Biochemist: The target is a PqqD family protein from Microbacteriaceae: MTAEVLPVHHGEPAVPVRRAAALAIVDSDDRLVVLRLDDERCEPHVLRGTAIALWREIDGERSADAIIEALVERFDADFGTVRRDVLACLDTMRRTGLIEREQFGSP

The starting nanobody, numbered sequentially, is: QVQLQESGGGLVQAGGSLRLSCKASGILIEDLIVTWYRQAPGKERELVALIAPNGTEKTVDSVKGRFTISRDNVQNTVYLEMNNLKPEDTAVYYCNARDIYTLEDYWGQGTQVTVSS

Structure prediction before any mutation:
């Protein structure tokens, strides 16, 4: 019997991924439009496709690794591909202020 | 063809109240992200409050608890209810509406709010 359990993850303590606090989110058919209310220009950020699926998994409690595992299972997808895409998308979301940074003091 | 018309501005004493209206024509306001901005003389324009098609409402900290944004889909109008007004609220108030599909936006011409001390 081969146990195909989740990969063993070793590393630093898991930091929850959290959405930024001051956002307005508009759901529509094929996109989410996310607005940063702390941005004086309030520029819209459009999420499409798999970015929407990732966004919906961000609950403020799960780490990036936990989110990756959930998406791999939900879509029966290649782990390496999902991990790469999720980490890149999260990095973009951090740089554009849609999710909190991994700094000390962030819950 | 799309037009936004602001109204409800004027002169009011500190502590007073005003209700601004942003009436849309040529488009359904319920499908738009509607944002109130203000610009005081010599200052940059700043966001005040916003309401989204899904009903999400946000106000900035400087007016939180004093200003309320709301939408009336029958009148095709978004309101900004301003209470306990202060001299620092003096500005031209602009309504912006943004289409969530095209991301194109529309602006009103602005309405002056003047709060005397």
């Amino acid at each position: 019997m081969t146990a195909e359990v989740l990969p063993v993850h070793h590393g630093e303590p898991a930091v929850p991924v959290r959405r930024a606090a001051a956002l307005a989110i508009v759901d529509s058919d094929d996109r989410l439009v996310v607005l940063r209310l702390d941005d004086e220009r309030c520029e819209p950020h459009v999420l499409r496709g798999t970015a929407i699926a990732l966004w919906r998994e961000i609950d403020g409690e799960r780490s990036a690794d936990a989110i990756i595992e959930a998406l791999v299972e939900r879509f029966d997808a290649d782990f390496g591909t999902v991990r790469r895409d999720v980490l890149a998308c999260l990095d973009t979301m951090r740089r554009t202020g849609l999710i909190e940074r991994e700094q000390f003091g962030s819950p | 063809q799309v037009q936004l018309q602001e109204s409800g501005g004027g002169l009011v004493q500190a502590g007073g109240s005003l209700r601004l209206s942003c009436k849309a024509s040529g488009i359904l306001i319920e499908d738009l992200i509607v944002t109130w901005y203000r610009q005081a003389p010599g200052k940059e324009r700043e966001l005040v409050a916003l309401i989204a098609p899904n009903g999400t409402e946000k106000t900035v900290d400087s007016v939180k608890g004093r200003f309320t944004i709301s939408r009336d889909n029958v009148q095709n109008t978004v309101y900004l209810e301003m209470n306990n007004l202060k001299p620092e609220d003096t500005a031209v108030y602009y309504c912006n509406a943004r289409d969530i599909y095209t991301l194109e936006d529309y602006w009103g011409q602005g309405t002056q709010v003047t709060v005397s001390s």

Structural biologist: Every structure and binding effect we discuss is predicted, not measured.

Biochemist: Take nanobody mutations Asn54 to Ile in CDR2, with Arg98 to Tyr and Tyr101 to Leu in CDR3. Asn54 hydrogen-bonds to target Ile25's backbone, Arg98 touches target Pro44, and Tyr101 meets target Ser28 and Arg31. Would binding stay the same?

Structural biologist: No, it is predicted to decrease, and no reliable complex emerges. Isoleucine cannot make asparagine's side-chain hydrogen bond, but any of the mutations could be responsible. We keep the starting design.

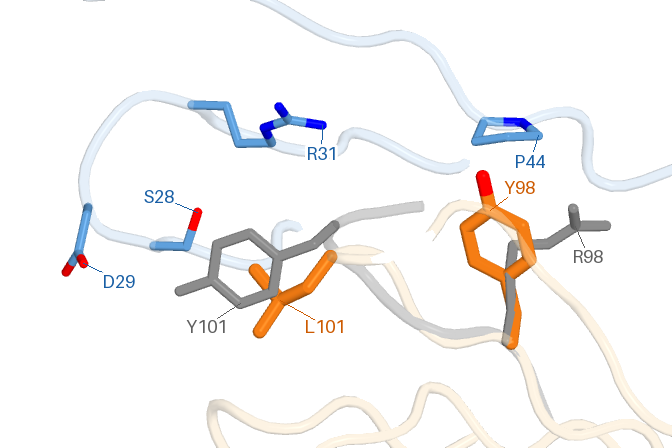
Tyr101 to Leu and Arg98 to Tyr are overlaid on the starting pose near target Ser28, Arg31 and Pro44, with old side chains gray, new ones orange and target residues blue. Here and below, any dashes link polar atoms that lie close in one sampled model; the text follows the consensus of the predictions, so the two can differ.

Biochemist: In which direction do Ala52 to Leu, Arg98 to Leu and Asp105 to Arg push binding? Ala52, in CDR2, grazes target Val26, Arg98 touches target Pro44, and Asp105, in CDR3, has no stable contact.

Structural biologist: Upward, in the prediction, so all three carry forward. Leu52 covers target Ala24 and Val26, Leu98 keeps Pro44, and Arg105 hydrogen-bonds to target Cys42's backbone. Binder Ile100 gains contacts with target Arg31 and Val33, while binder Leu47, Asn54 and Thr56 lose theirs. Fuller nonpolar packing and arginine's reach plausibly outweigh the losses.

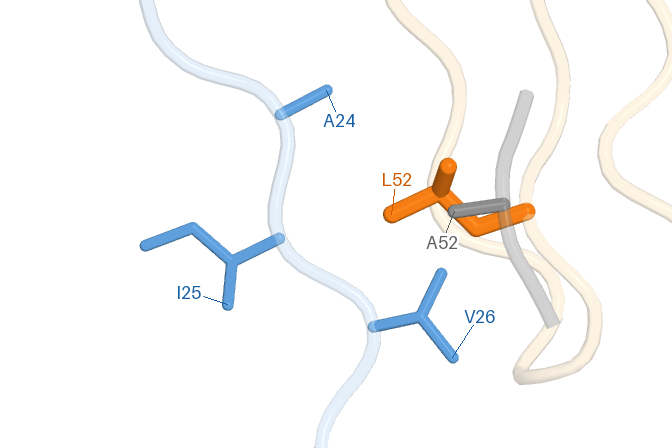
Ala52 to Leu is shown beside target Ala24, Ile25 and Val26.

Biochemist: Estimate the effect of Leu52 to Tyr, Tyr101 to Arg and Arg105 to Ile. The old residues meet target Ala24 and Val26, Arg31, and Cys42, respectively.

Structural biologist: They likely impair predicted binding greatly, leaving no dependable pose. Tyr52 may crowd its site, Arg101 may repel target Arg31, and Ile105 lacks a side-chain hydrogen-bond donor.

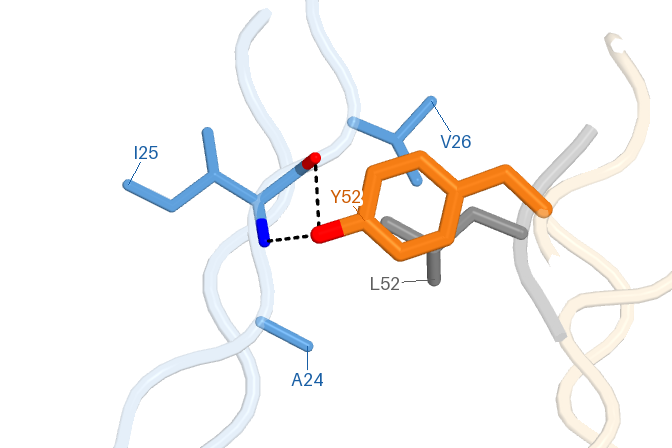
Leu52 to Tyr is shown near target Ala24, Ile25 and Val26.

Biochemist: Lys58 in CDR2 rests on target Leu37, and Leu103 in CDR3 on target Pro44 and Val46. With Lys58 to Gly and Leu103 to Ile, would binding match the best design so far?

Structural biologist: No, it is expected to fall. Ile103 keeps both partners, but Gly58 has no lasting contact. Binder Tyr37 and Leu47 gain packing, while Leu52 and Ile100 lose some. Removing lysine's long carbon chain is a plausible cause, though it is not isolated.

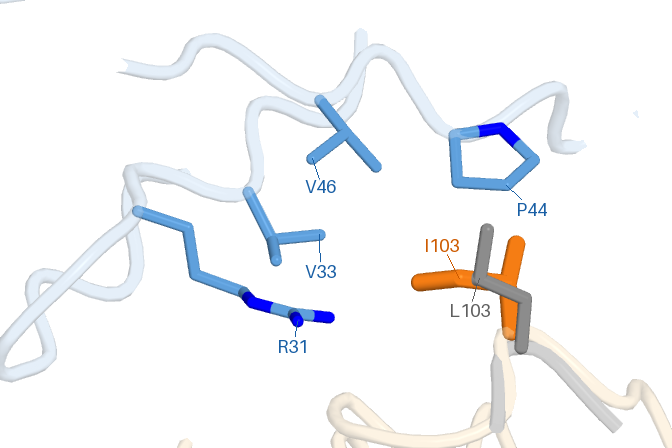
Leu103 to Ile is shown among target Arg31, Val33, Pro44 and Val46.

Biochemist: Which way do Leu52 to Arg and Leu103 to Thr move binding? One leucine covers target Ala24 and Val26, the other Pro44 and Val46.

Structural biologist: Sharply downward in the prediction, with no trustworthy pose. Both put polar groups against nonpolar patches, which probably repay the cost of shedding water poorly.

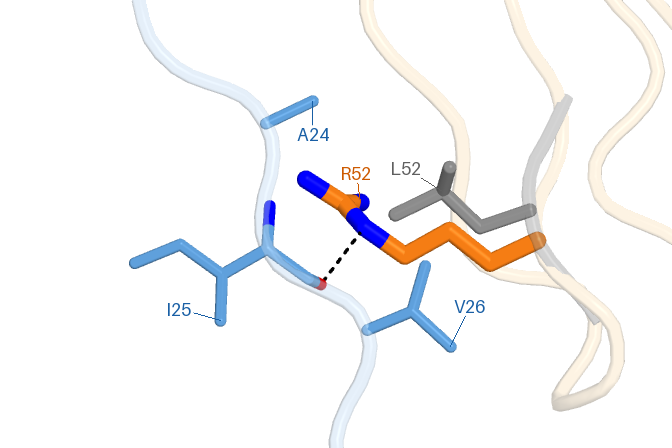
Leu52 to Arg is shown beside target Ala24, Ile25 and Val26.

Biochemist: How would you judge Ile33 to Phe in CDR1 with Ile100 to Pro in CDR3? Ile33 touches target Val26 and Leu35. Ile100 touches target Val26 and Val33, and its backbone hydrogen-bonds to target Arg31.

Structural biologist: Predicted binding is badly impaired, and the placement becomes uncertain. Phenylalanine may be too bulky, while proline removes a backbone NH and constrains the loop.

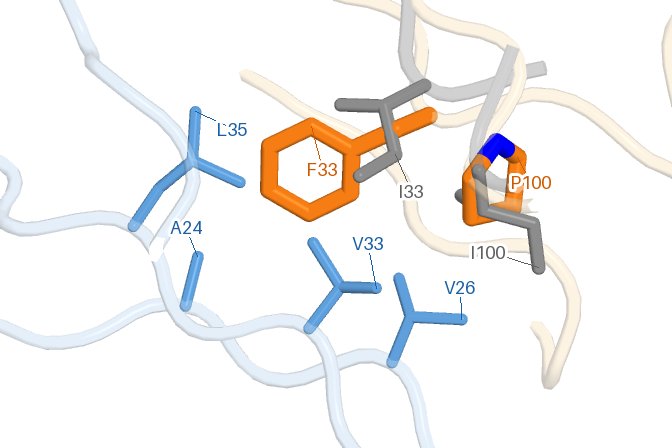
Ile33 to Phe and Ile100 to Pro appear with target Ala24, Val26, Val33 and Leu35.

Biochemist: Would binding hold with Leu98 to Ser and Arg105 to Ile? Leu98 lies against target Pro44, and Arg105 bonds to target Cys42's backbone.

Structural biologist: No, it is predicted to drop steeply, without a credible complex. Serine offers little nonpolar surface and isoleucine cannot replace that bond, so either could matter.

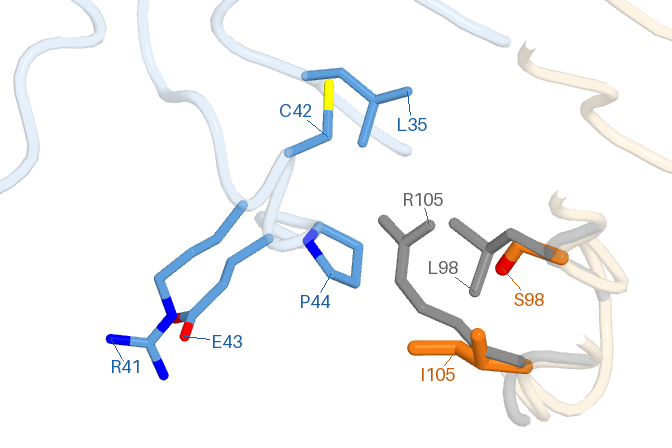
Arg105 to Ile and Leu98 to Ser are overlaid on the earlier pose near target Cys42 and Pro44.

Biochemist: Where does Leu52 to Trp alone send binding? That leucine sits on target Ala24 and Val26.

Structural biologist: Far downward, as modelled, with no reliable pose. Tryptophan is also hydrophobic, so its large, rigid ring is the likely problem.

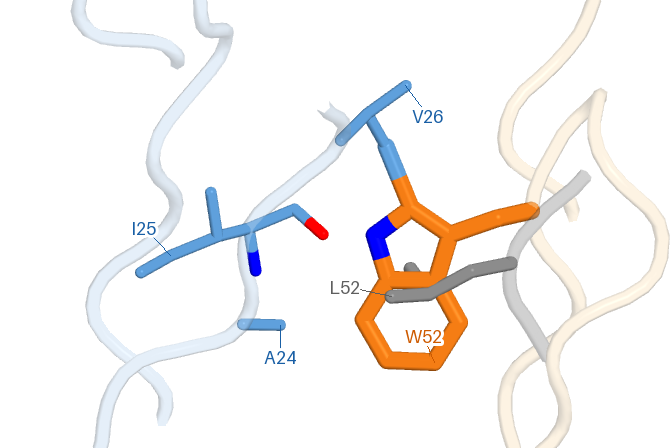
Leu52 to Trp is shown near target Ala24, Ile25 and Val26.

Biochemist: What is your estimate for Val34 to Met? This CDR1 valine has no steady contact with the target.

Structural biologist: It likely improves predicted binding, and it carries forward. Met34 makes no steady contact either, but framework Tyr37 now hydrogen-bonds to target Arg41's backbone and touches target Cys42. Binder Glu46 also nears target Glu40, a like-charge pairing. The effect seems indirect, perhaps through the nanobody's internal packing.

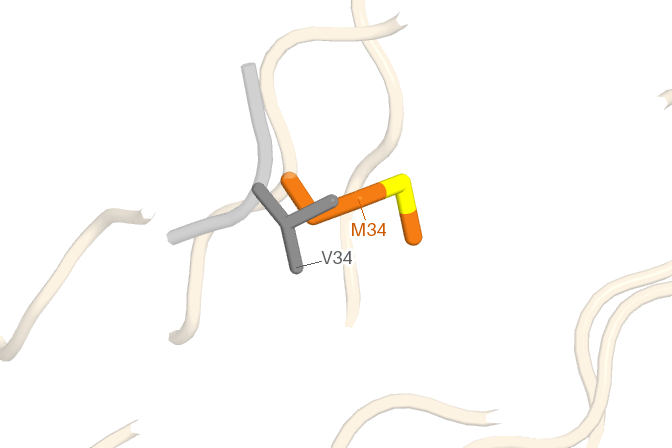
Val34 to Met is shown with no target residue close enough to draw.

Biochemist: If Leu52 to Tyr were the only difference from the best design so far, would binding be unchanged? Leu52 still covers target Ala24 and Val26.

Structural biologist: No, it is predicted to decrease greatly, with no convincing pose. Together with tryptophan, this suggests that large aromatic rings fit poorly against this stretch of target strand.

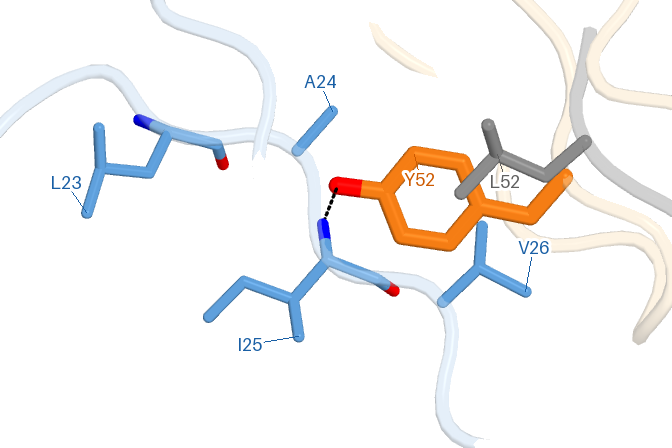
Leu52 to Tyr is shown beside target Leu23, Ala24, Ile25 and Val26.

Biochemist: In which direction do Ile33 to Val and Leu103 to Ile push binding? Ile33 touches target Val26 and Leu35, and Leu103 now touches just target Val46.

Structural biologist: Upward, by prediction, and both are kept. Binder Val33 retains only Leu35, and Ile103 retains Val46, so the contacts don't explain the gain. Ile103 is evidently tolerated here, which casts more suspicion on Gly58 in the earlier pairing.

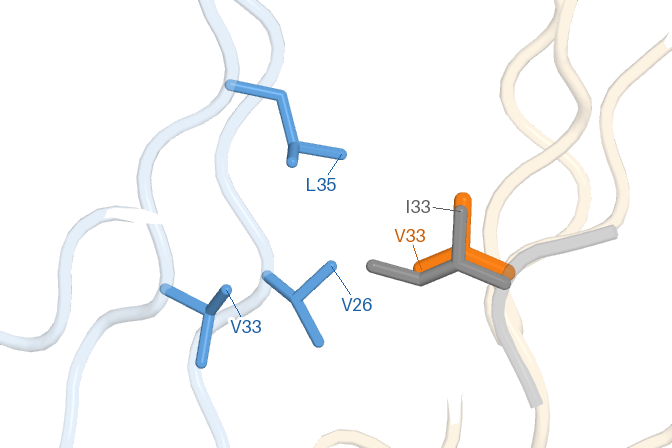
Ile33 to Val is shown near target Val26, Val33 and Leu35.

Biochemist: Estimate what Leu32 to Tyr and Tyr101 to Phe do. Leu32, in CDR1, has no stable partner. Tyr101 now hydrogen-bonds to target Ser28, besides its packing and backbone bond with target Arg31.

Structural biologist: They likely improve modelled binding, and both carry forward. Tyr32 makes no stable contact. Phe101 keeps both Arg31 interactions without the Ser28 bond, and binder Ile100 loses target Val33. The hydroxyl seems dispensable, but the contacts don't account for the improvement.

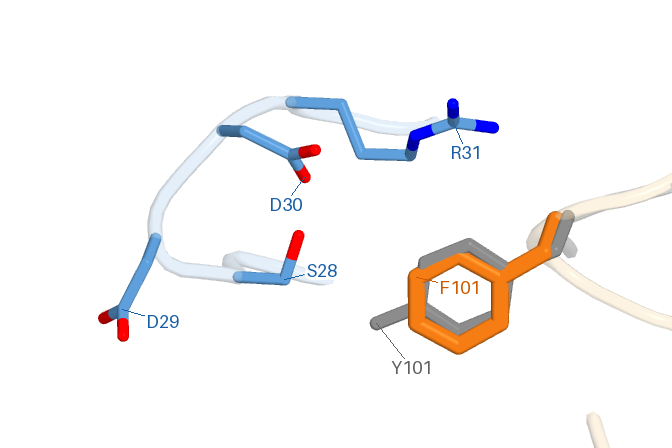
Tyr101 to Phe is shown with target Ser28, Asp29, Asp30 and Arg31.

Biochemist: Would binding stay level with Phe101 to Gly and Arg105 to Gln? The old residues engage target Arg31 and Cys42, respectively.

Structural biologist: No, a large decrease is predicted. Both hydrogen bonds survive, but the ring's packing on Arg31 disappears, and binder Tyr37 releases target Arg41. New packing elsewhere, including on target Val33, does not compensate. The ring, arginine's charge or both may matter.

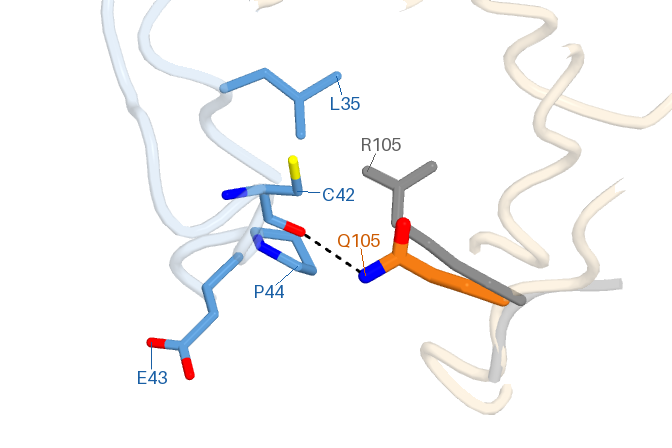
Arg105 to Gln is shown near target Leu35, Cys42, Glu43 and Pro44.

Biochemist: Which way does binding go with Leu50 to Trp, Phe101 to Glu and Ile103 to Val? Leu50, in CDR2, touches target Ala24 and Leu37, Phe101 lies on target Arg31, and Ile103 meets target Pro44 and Val46.

Structural biologist: Steeply downward in the prediction, with no dependable placement. Tryptophan may crowd its site, while glutamate and valine give up packing surface. Any attraction between Glu101 and target Arg31 is apparently insufficient.

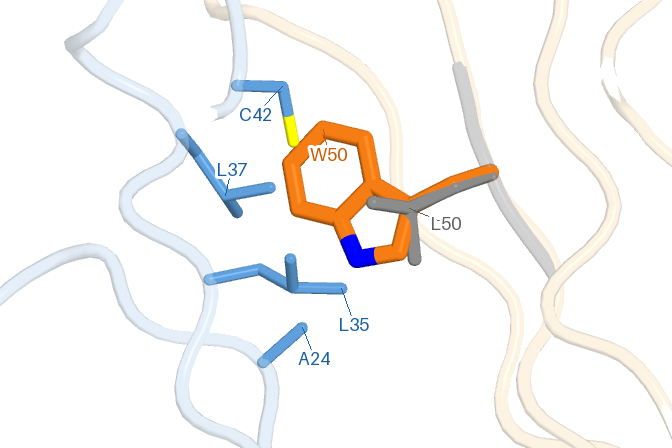
Leu50 to Trp is overlaid on the earlier pose near target Ala24, Leu35, Leu37 and Cys42.

Biochemist: How do you rate Pro53 to Ile in CDR2 with Ile100 to Leu? Both old residues touch target Val26, and Ile100's backbone bonds to target Arg31.

Structural biologist: They likely impair predicted binding severely, and no firm pose results. Both remain nonpolar, so proline's rigidity or isoleucine's branching may be what counts.

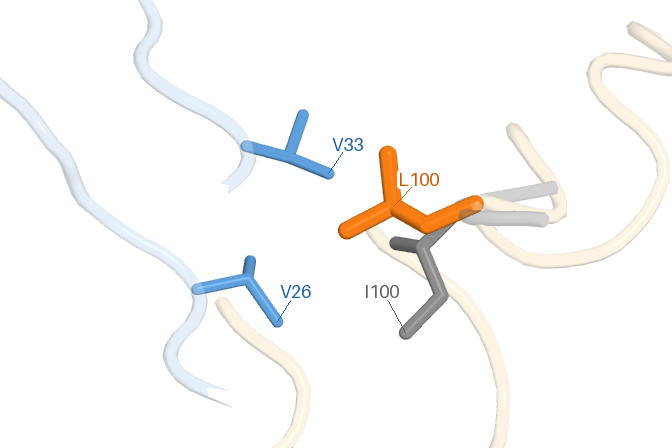
Ile100 to Leu is overlaid on the earlier pose beside target Val26 and Val33.

Biochemist: Would binding be the same with Ile100 to Leu and Phe101 to Arg? Both old residues bond through their backbones to target Arg31, with Ile100 resting on target Val26 and Phe101 on Arg31 itself.

Structural biologist: No, it is expected to be much weaker, with an unreliable pose. Arginine could repel Arg31, but Leu100 appears in both of these mutants and is also suspect.

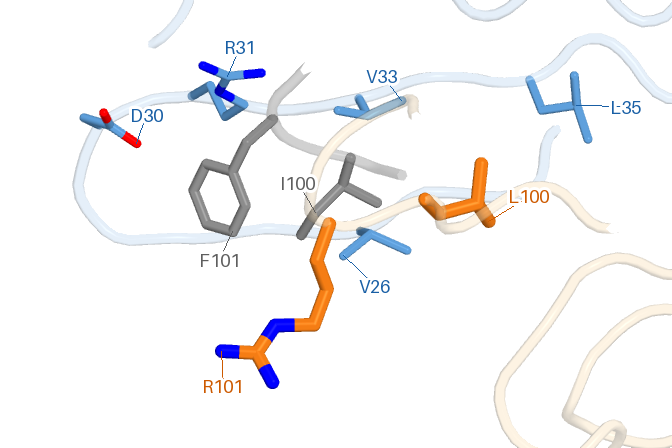
Ile100 to Leu and Phe101 to Arg appear near target Val26, Asp30, Arg31 and Val33.

Biochemist: Where do Val33 to Ile and Leu50 to Lys take binding? Binder Val33 touches target Leu35, and Leu50 touches target Ala24 and Leu37.

Structural biologist: Far downward, as computed, without a credible complex. Ile33 was accommodated in earlier designs, so lysine's charge on a nonpolar patch is the likelier cause.

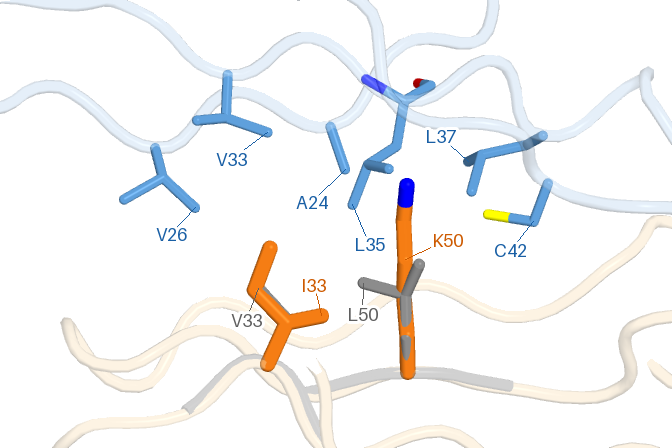
Leu50 to Lys and Val33 to Ile are overlaid on the earlier pose near target Ala24, Leu35 and Leu37.

Biochemist: Estimate the effect of Phe101 to Tyr and Arg105 to His. Phe101 lies along target Arg31, and Arg105 bonds to target Cys42's backbone.

Structural biologist: They likely impair predicted binding greatly. Both hydrogen bonds persist and His105 also rests against Cys42, but Arg31 loses its ring packing and binder Tyr37 leaves target Arg41. Binder Glu44 replaces Glu46 near target Glu40. Since tyrosine served earlier, I suspect the loss of arginine, though neither mutation is isolated.

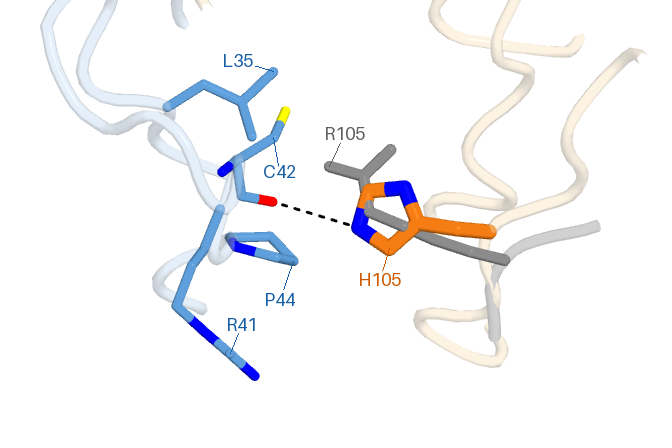
Arg105 to His is shown near target Leu35, Arg41, Cys42 and Pro44.

Biochemist: With only Leu50 to Tyr, would binding remain the same? Leu50 spans target Ala24 and Leu37.

Structural biologist: No, it is predicted to fall sharply, leaving no trustworthy pose. The site probably suits a compact aliphatic side chain better than a long ring with a polar tip.

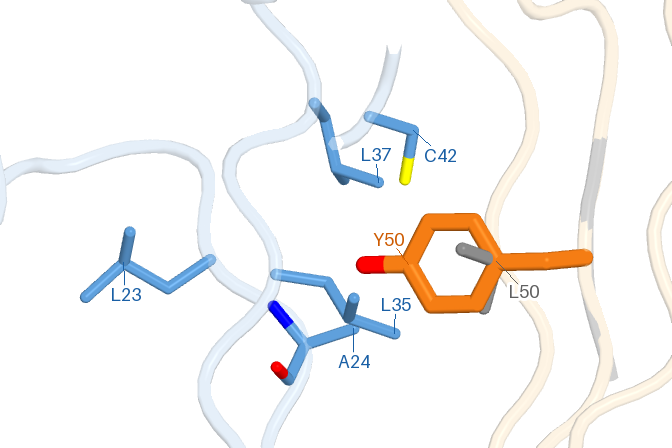
Leu50 to Tyr is overlaid on the earlier pose near target Ala24, Leu35, Leu37 and Cys42.

Biochemist: Which design is best overall?

Structural biologist: The mutant with Tyr32, Val33, Met34, Leu52, Leu98, Phe101, Ile103 and Arg105. It is predicted to bind far better than the start, with a confidently modelled interface: QVQLQESGGGLVQAGGSLRLSCKASGILIEDYVMTWYRQAPGKERELVALILPNGTEKTVDSVKGRFTISRDNVQNTVYLEMNNLKPEDTAVYYCNALDIFTIERYWGQGTQVTVSS

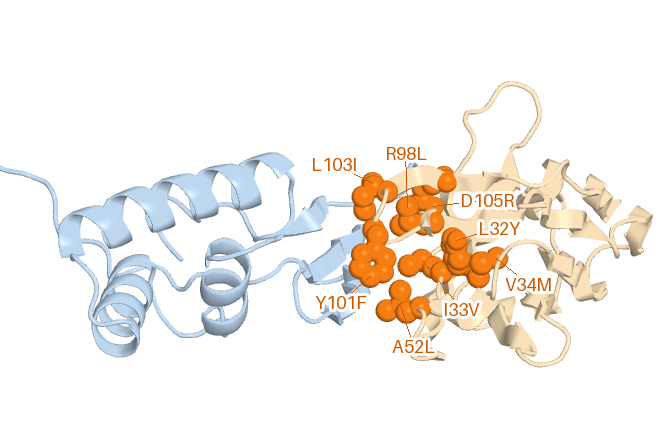
The whole final complex shows the target in pale blue, the binder in pale orange and side chains that differ from the start as orange spheres.

Biochemist: What does this target want from a binder?

Structural biologist: The predictions favor compact nonpolar side chains on its strands: binder Leu50 and Leu52 on target Ala24, Pro53 and Ile100 on Val26, and Val33 on Leu35. Binder Leu98 and Ile103 cover target Pro44, with Ile103 also reaching Val46, while binder Leu47, Leu50 and Lys58 meet target Leu37.

They also favor backbone bonds from binder positions 100 and 101 to target Arg31, a phenyl ring at 101, and arginine at 105 reaching target Cys42's backbone. Framework Tyr37 and Leu47 hold the target loop from Glu40 to Cys42, with binder Met34 apparently helping indirectly.

The clearest things to avoid are tyrosine or tryptophan at binder position 52 and tyrosine at 50, each unfavorable alone. Less certainly, because those mutations came in combinations, the predictions disfavor charge at 50, 52 or 101, glycine at 58, and replacing Pro53, Ile100 or Arg105.